This is the target, the ribosome assembly RNA-binding protein YhbY from a Clostridiales bacterium: MLTAQNRAVLKGIATNLKDLVFVGKEGVTDNVITQVNDNLFAHELIKIKVQRSVNDEIKQIANTLAEKCDAEVVSIIGSKILLYKYTSKPKFNHLI
This is the minibinder that served as the first parent sequence: MRWIEELRRFLRRHPDFELARFVLRVAERIAEKGVPVSEESEREMMRLFRRAVRAAEAGDEEQAEIYFTRLALLLSRYVPAEELDRLADAN

Predicted complex (target, then binder):
């Protein structure tokens, strides 16, 4: 579970991140969940872009992804979700 | 923290390196508040900073991001979470 300190620093670090996963009109599909899991394993901290047409549901989308991927929502900024999960990838330089 | 001015110079050469700009904002806040930083911590900050710059100027952006990330994490220990959150939003 992320401390307030760690949430804040991860948000600041995320400024350099590219959007690795896109959530479109169909919402949180199995394909999206697979992409999120793969990217969390590879990077721990990822940025997810939500299509404008479904942005009104961004909080629900973020919570669903966090639950299904066993991750934590760090922040939601505009149309983007910042998601964190400690990775079991060997020899990974962990963020926290 | 003497490396802050070097970081300002680095950012003039690399104006789009937003992670380094976040590091600068946090470091400037620490210096502004006069928060005491141990000699050991300051030495580690300097080490991380110099490795980050070396990597960036060698064109190894991924490695530079690793070192600046570690520097941000170390610096964050000296700033309350509320303030750190505001500094993160300034980007």
């Amino acid at each position: 579970m992320l401390t307030a300190q760690n949430r804040a620093v991860l948000k600041g670090i995320a400024t350099n991140l590219k959007d690795l996963v896109f959530v479109g009109k169909e919402g949180v599909t199995d394909n999206v969940i697979t992409q999120v899991n793969d990217n969390l394993f590879a990077h721990e901290l990822i940025k997810i872009k939500v299509q404008r047409s479904v942005n009104d549901e961004i909080k629900q989308i973020a919570n669903t992804l966090a639950e299904k991927c066993d991750a934590e929502v760090v922040s939601i900024i505009g149309s983007k979700i910042l998601l964190y999960k400690y990775t079991s990838k060997p020899k990974f330089n962990h963020l926290i | 923290m003497r490396w802050i001015e070097e970081l300002r110079r680095f950012l003039r050469r690399h104006p789009d390196f937003e992670l380094a700009r976040f590091v600068l904002r946090v470091a400037e806040r620490i210096a502004e508040k006069g928060v005491p930083v141990s000699e050991e911590s300051e030495r580690e900050m300097m080490r991380l900073f110099r490795r980050a710059v070396r990597a960036a100027e060698a064109g190894d952006e991924e490695q530079a991001e690793i070192y600046f990330t570690r520097l941000a994490l170390l610096l964050s220990r000296y700033v309350p979470a509320e303030e750190l959150d505001r500094l993160a939003d300034a980007n």

The site lay mostly on helical residues of the target, A4, Q5, A8, V9, K11, G12, I13, T15 and N16, with L17 and the tail residues N93, L95 and I96 in loops. It was largely nonpolar, with one positive charge at K11 and polar groups at Q5, T15 and N16.

The parent sequence met it with three stretches. In binder helix 2, E18 hydrogen-bonded to T15, L19 packed against I13 and N16, and F22 sat on G12. In helix 4, E65 hydrogen-bonded to N16, while T69 and L73 covered I13, V9 and L95. Near the end of the chain, A81 and L84 lay on A4, Q5, A8 and V9, and D85 and D89 formed salt bridges with K11. All structures and binding outcomes here were computed from models, and none has been checked at the bench.

The first mutant carried F17D and F22G. F17, in the loop before helix 2, made only a marginal contact with N16, whereas F22 packed on G12. The double mutant was predicted to bind the target far worse, so the parent sequence stayed as it was. The model did not settle on a reliable docking, leaving no new contacts to read. Both mutations removed a large aromatic side chain, which may have weakened the helix 2 contact, but their effects cannot be separated.

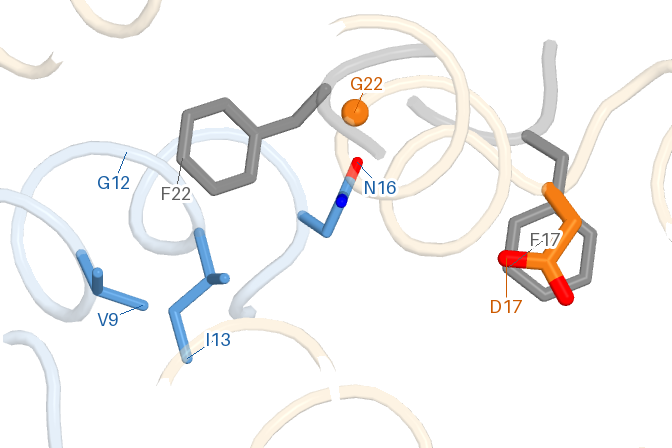
F17D and F22G near V9, G12, I13 and N16 of the target, with old side chains in gray, new ones in orange and target residues in blue. Here and below, any dashes link polar atoms that lie close in one sampled model; some don't hold up in repeat predictions, and the text doesn't count them.

The next mutant combined L73F and A88F. L73, in helix 4, packed on V9, I13 and L95; A88, in helix 5, rested on K11. Carrying both mutations, the binder was predicted to underperform the parent sequence by a wide margin, and it was not kept. F73 reached N6, V9, L10, L95 and I96, and F88 touched A8, K11 and G12. Yet E18 lost its packing on T15, and L19 lost both its packing and its backbone hydrogen bond to N16. The two larger side chains may have shifted the binder away from its helix 2 contacts.

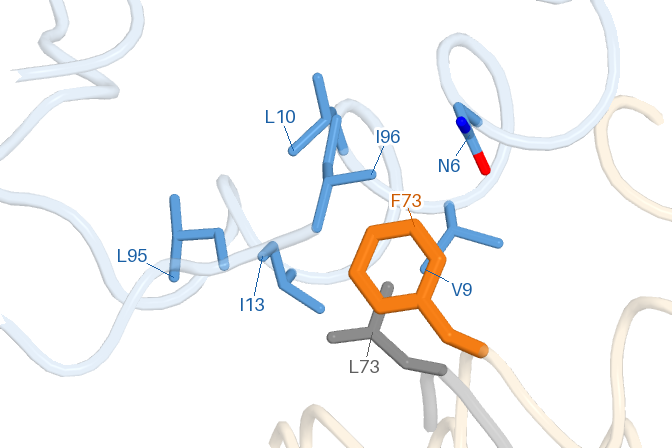
L73F beside target residues N6, V9, L10, I13, L95 and I96.

E18I and E65D came next. The side chain of E18 hydrogen-bonded to T15 and packed on it, and that of E65 hydrogen-bonded to N16. Binding-wise, this mutant was impaired, according to the model, and the parent sequence was retained. I18 still packed on T15 and D65 kept the bond to N16. F22, I66 and L73 gained contacts with V9, N93 and N6, but T69 came off I13 and L19 lost its packing and backbone hydrogen bond to N16. Losing that polar link is a plausible part of the cost.

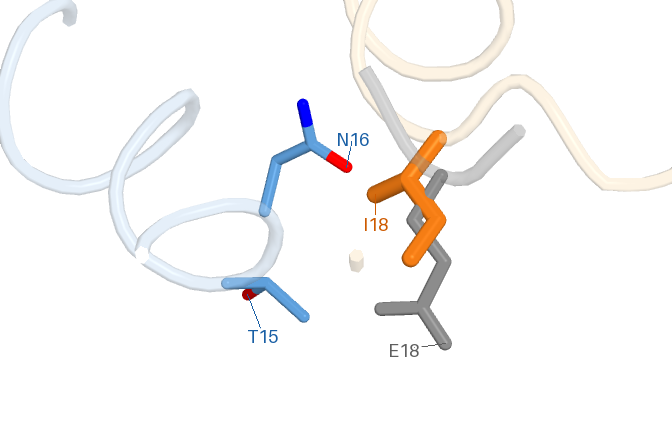
E18I next to target residues T15 and N16.

Another mutant changed two neighbors in helix 2, L19Y and F22T. L19 packed on I13 and N16 and gave a backbone hydrogen bond to N16; F22 packed on G12. The pair was predicted to bind far worse, and the parent sequence did not change. No dependable docked arrangement emerged. Both mutations added polarity where nonpolar side chains had met the target, a possible reason for the drop, though neither was examined alone.

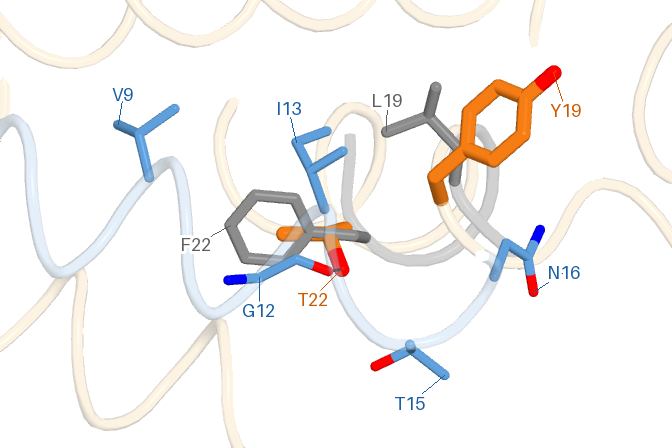
L19Y and F22T facing target residues V9, G12, I13, T15 and N16.

The following mutant held L73K, D85R and D89Y. L73 covered V9, I13 and L95, while D85 and D89, both in helix 5, each made a salt bridge with K11 of the target. With all three mutations, the binder was predicted to fall far short of the parent sequence, which was carried forward unaltered. The docking was again unreliable. Both acidic partners of K11 were gone, and arginine at 85 would be expected to repel that lysine. The share owed to each mutation remains unknown.

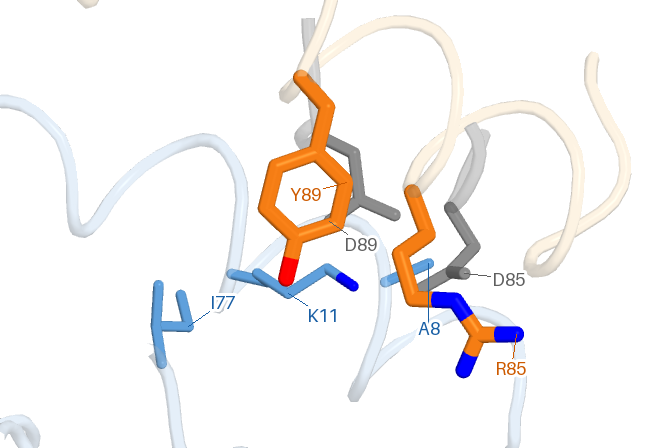
D85R and D89Y near target residues A8, K11 and I77, with the mutant laid onto the earlier design's pose.

E18G, R70K and L73N were then combined. E18 bonded to and packed on T15, R70 had only a marginal contact with N93, and L73 packed on V9, I13 and L95. Binding-wise, this mutant was plainly improved in the prediction, and it became the new parent sequence. G18 only grazed T15 and N16, and K70 stayed marginal at N93. The side chain of N73 now hydrogen-bonded to the backbone of L95. I66 gained N93 and T69 gained L95, while L19 lost its packing on N16 and both S76 and L84 lost V9. The new polar bond may have helped, but the contacts as a whole do not fully explain the gain, and no single mutation can claim it.

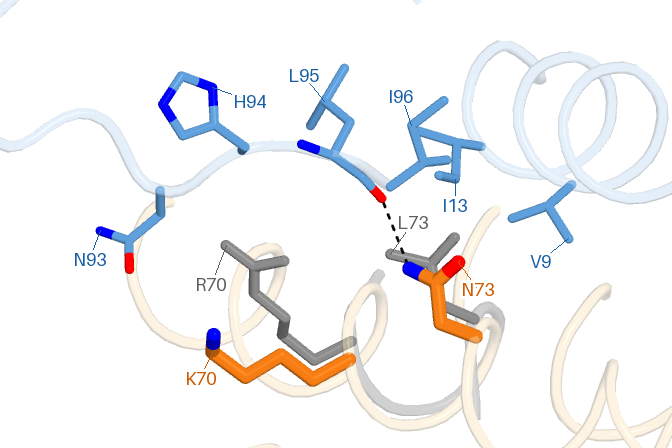
L73N and R70K near target residues V9, I13, N93, H94, L95 and I96.

On this new parent came I66V and N91Q. I66 in helix 4 packed on N93, and N91, in the loop at the chain's end, hydrogen-bonded to T15. The mutant was predicted to bind about equally well, so the parent sequence was left in place. V66 still packed on N93, and Q91 exchanged its hydrogen bond for packing on T15. The substitutions kept similar chemistry, nonpolar at 66 and an amide at 91, which fits the small effect.

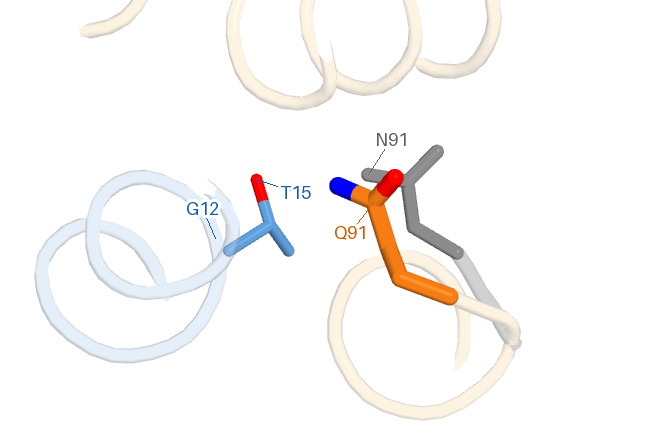
N91Q beside target residues G12 and T15.

The next mutant bore F17Y, N73Y and S76G. F17 grazed N16, N73 hydrogen-bonded to the backbone of L95, and S76 used its own backbone to bond to Q5. This version was predicted to underperform the parent sequence heavily and was dropped. Y17 was still marginal and G76 kept its backbone bond. Y73 packed on N6, V9, L95 and I96 but gave up the L95 hydrogen bond. F22 gained V9, whereas T69 lost I13 and L95, and N91 lost its bond to T15. The bulk of tyrosine at 73 may have crowded out those neighboring contacts.

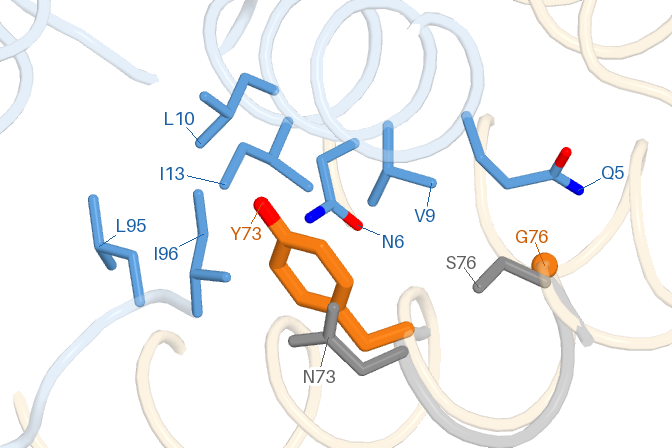
N73Y and S76G near target residues Q5, N6, V9, L10, I13, L95 and I96.

A81Q and L84V affected helix 5. A81 packed on A4 and Q5, and L84 on Q5 and A8. Binding-wise, the mutant was severely impaired by prediction, and the parent sequence held. There was no trustworthy docking to compare. Glutamine is larger and more polar than alanine, so it may have fitted poorly against A4 and Q5, but the mutation at 84 could have contributed as well.

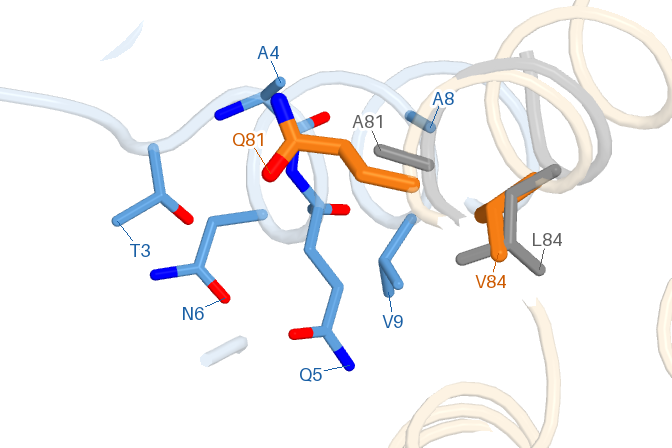
A81Q and L84V near target residues T3, A4, Q5, N6, A8 and V9, with the mutant laid onto the earlier design's pose.

F22Y and A81E were introduced together. F22 packed on G12, and A81 on A4 and Q5. This mutant was predicted to bind far worse, leaving the parent sequence unchanged. The binder was also modeled in a different place: Y22 packed on I77 and G78, while E81 packed on R52 and formed a salt bridge with K49. Glutamate's negative charge may have favored those basic target residues over the original site.

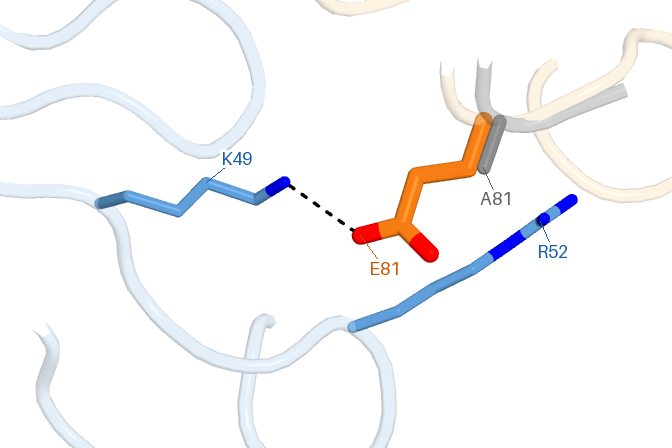
A81E with target residues K49 and R52, the old binder laid onto the new pose.

F17E and D85Q followed. F17 had a marginal contact with N16, and D85 a salt bridge with K11. The binder with both mutations was predicted to do worse than the parent sequence, which stayed in use. E17 gained a hydrogen bond to N16, but Q85 only brushed A8 and K11. Uncharged glutamine cannot form the salt bridge, and here it found no firm replacement, which may have outweighed the gain at N16.

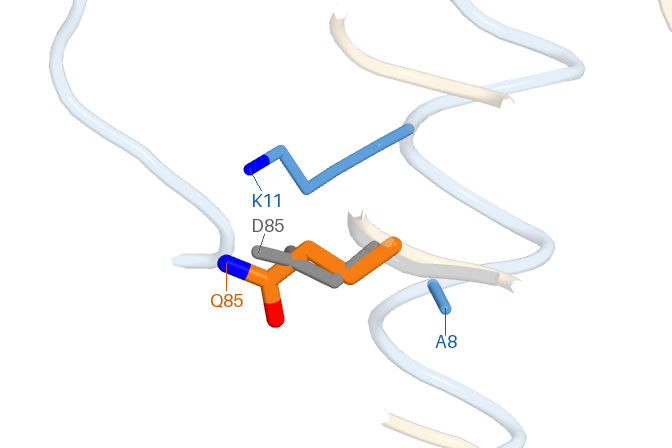
D85Q near target residues A8 and K11.

Another mutant joined N73L with L84A. N73 held the backbone of L95 through its side chain, and L84 packed on Q5 and A8. Binding-wise, it was modeled as badly impaired, and the parent sequence was kept. L73 packed on N6 and V9, while A84 barely reached A8. L19 regained N16, F22 gained V9, and E62 hydrogen-bonded to H43, but N91 lost its bond to T15. Leucine's side chain cannot hydrogen-bond to L95, a likely part of the loss alongside the reduced contact at 84.

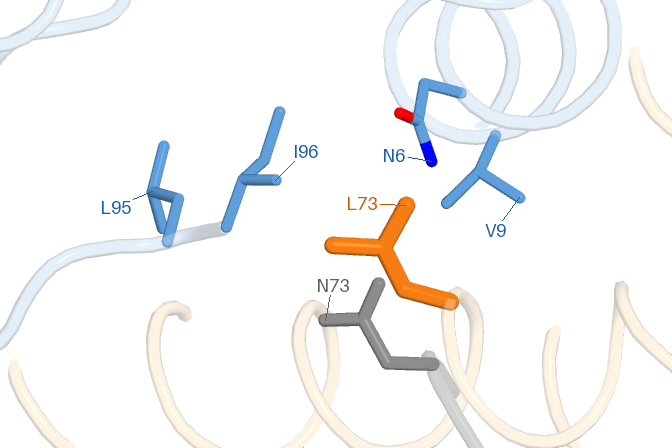
N73L beside target residues N6, V9, L95 and I96.

Q63N, I66V and D85N came as a set. Q63, in helix 4, had no steady contact with the target; I66 packed on N93, and D85 was bridged to K11. The set was predicted to bind about as well as the parent sequence, which was not replaced. N63 remained without a steady contact, V66 stayed on N93, and N85 hydrogen-bonded to K11. That retained polar contact may have offset the lost charge at 85.

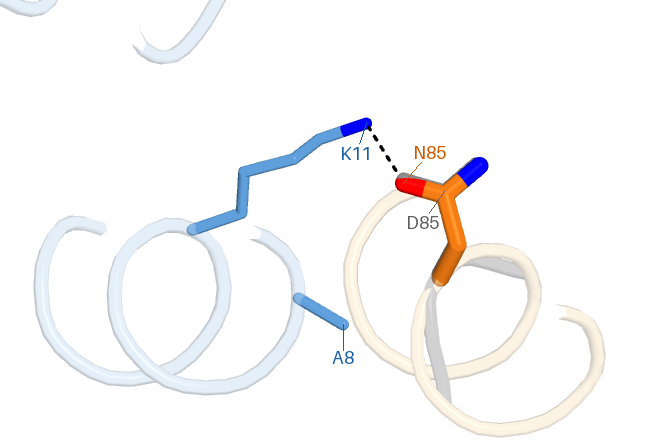
D85N near target residues A8 and K11.

The next mutant paired E65F with S76A. In this parent sequence E65 had no steady contact with the target, and S76 bonded to Q5 through its backbone. Carrying both, the binder was predicted to outperform the parent sequence plainly, and it took over as the parent. F65 packed on I13, N16 and L95, and A76 kept the backbone bond to Q5. Phenylalanine's large nonpolar ring suits I13 and L95, a likely source of the gain, although S76A was never separated from it.

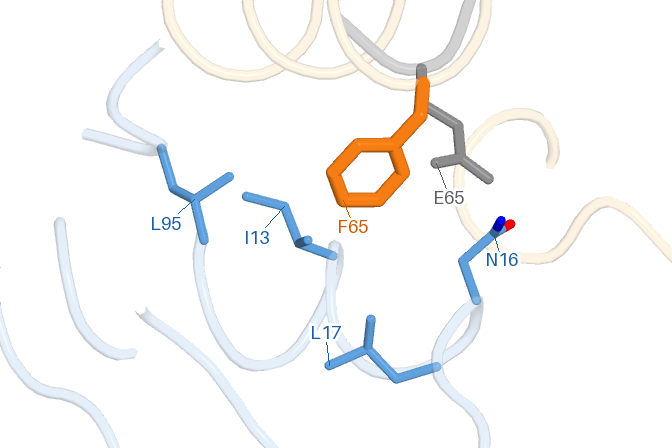
E65F near target residues I13, N16, L17 and L95.

F17P, L19I and F22L were next. In the updated parent sequence, F17 packed on N16, L19 packed on I13 and N16 with a backbone hydrogen bond to N16, and F22 packed on V9 and G12. Binding-wise, the triple mutant was far worse in the prediction, and the parent sequence remained. P17 lost steady contact, I19 kept only I13, and L22 still packed on V9 and G12. Q63, I66 and K70 gained contacts with N93, L95 and the backbone of H94. Against that, G18 lost its backbone bonds to T15 and N16, and A76 lost its bond to Q5. The loss of several polar links may explain the drop better than any change at 22.

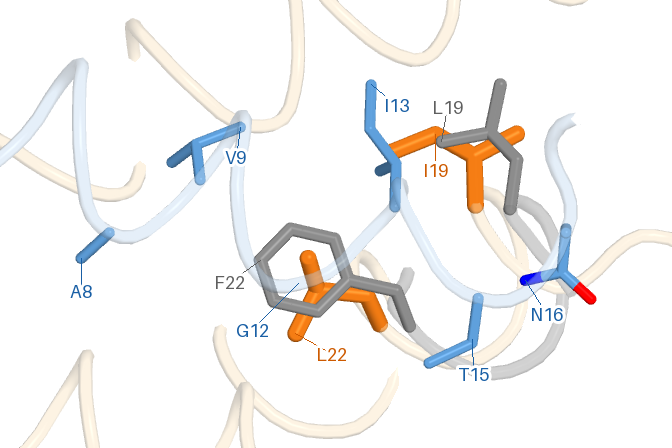
L19I and F22L near target residues A8, V9, G12, I13, T15 and N16.

G18L, A81S and D89W were then placed together. G18 gave backbone hydrogen bonds to T15 and N16, A81 packed on A4 and Q5, and D89 was bridged to K11. The mutant was predicted to bind the target less well, and the parent sequence was retained. L18 packed on T15 but kept only the N16 bond, S81 held both of its contacts, and W89 packed on K11 and I77. Tryptophan could cover K11 but not balance its charge, one plausible reason for the decline.

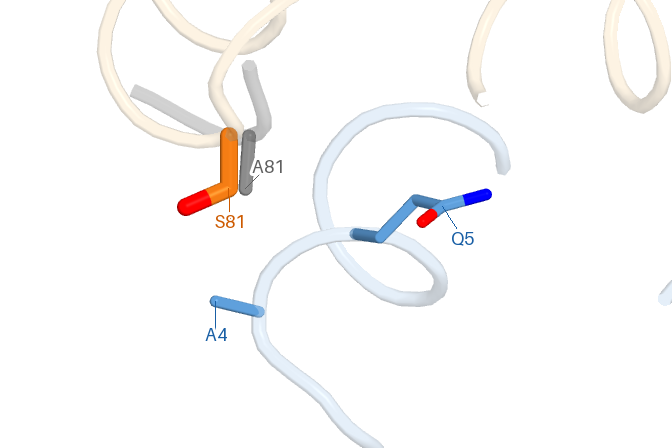
A81S beside target residues A4 and Q5.

Then came R77H, L84F and D89A. R77 had a marginal contact with Q5, L84 packed on A8, and D89 formed its salt bridge with K11. This binder was predicted to underperform the parent sequence by a large margin and was set aside. No reliable docking was obtained. Alanine at 89 removed a negative charge facing K11, which may have contributed, but the other two mutations cannot be excluded.

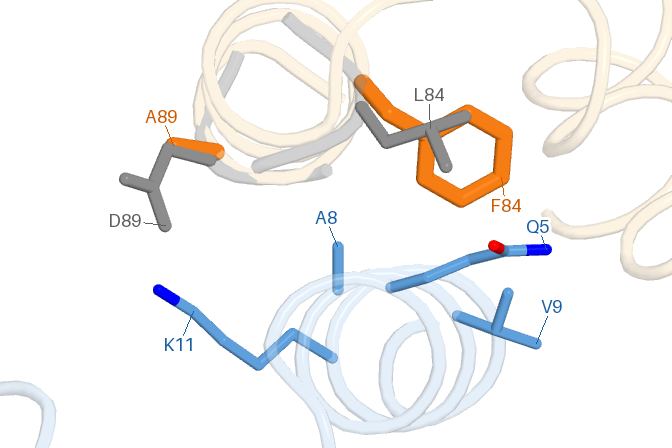
L84F and D89A near target residues Q5, A8, V9 and K11.

The best design overall was therefore the parent sequence carrying E18G, E65F, R70K, L73N and S76A, predicted to bind far better than the starting design: MRWIEELRRFLRRHPDFGLARFVLRVAERIAEKGVPVSEESEREMMRLFRRAVRAAEAGDEEQAFIYFTKLANLLARYVPAEELDRLADAN

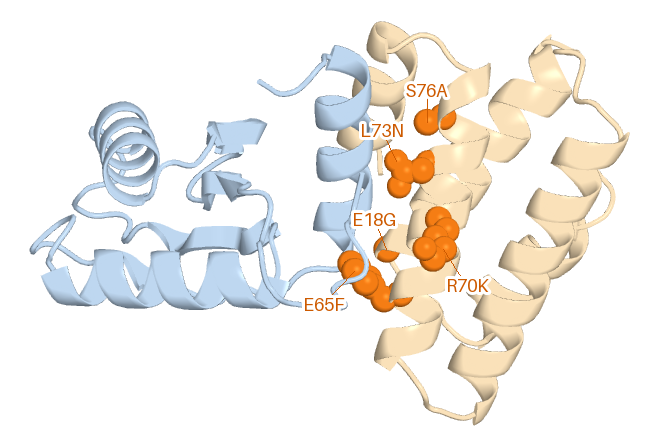
The whole final complex, with the target in pale blue, the binder in pale orange and the side chains that differ from the start shown as orange spheres.

For this target, the predictions favor a binder that covers I13 and L95 with nonpolar side chains, answers K11 with acids, and keeps its polar links to Q5, T15, N16 and the L95 backbone.

In helix 2, they favor L19 on I13 and N16 and F22 on V9 and G12; every mutant altering either was predicted to be far weaker, though always with other mutations present. Glycine at 18 belonged to an improved set, while isoleucine and leucine there appeared in worse ones. F17 is best left alone for now, since none of its four replacements came in a mutant that held its ground.

In helix 4, phenylalanine at 65 and asparagine at 73 look most useful, the first for nonpolar cover and the second for its bond to the L95 backbone. Lysine, phenylalanine, tyrosine and a return to leucine at 73 all came with large predicted losses. Position 76 works through its backbone, and alanine suited it. Valine at 66 appears tolerable.

In helix 5, the predictions favor a small alanine at 81 and leucine at 84. Glutamine or glutamate at 81 is worth avoiding, as are valine, alanine or phenylalanine at 84, with the caveat that none was isolated. Aspartates at 85 and 89 suit K11. Asparagine at 85 seemed tolerable, but glutamine did not hold K11 firmly, and a positive charge there is a poor match. At 89, tyrosine, tryptophan and alanine all came in mutants predicted to be weaker. At the chain's end, N91 can contact T15, and glutamine seems an acceptable substitute.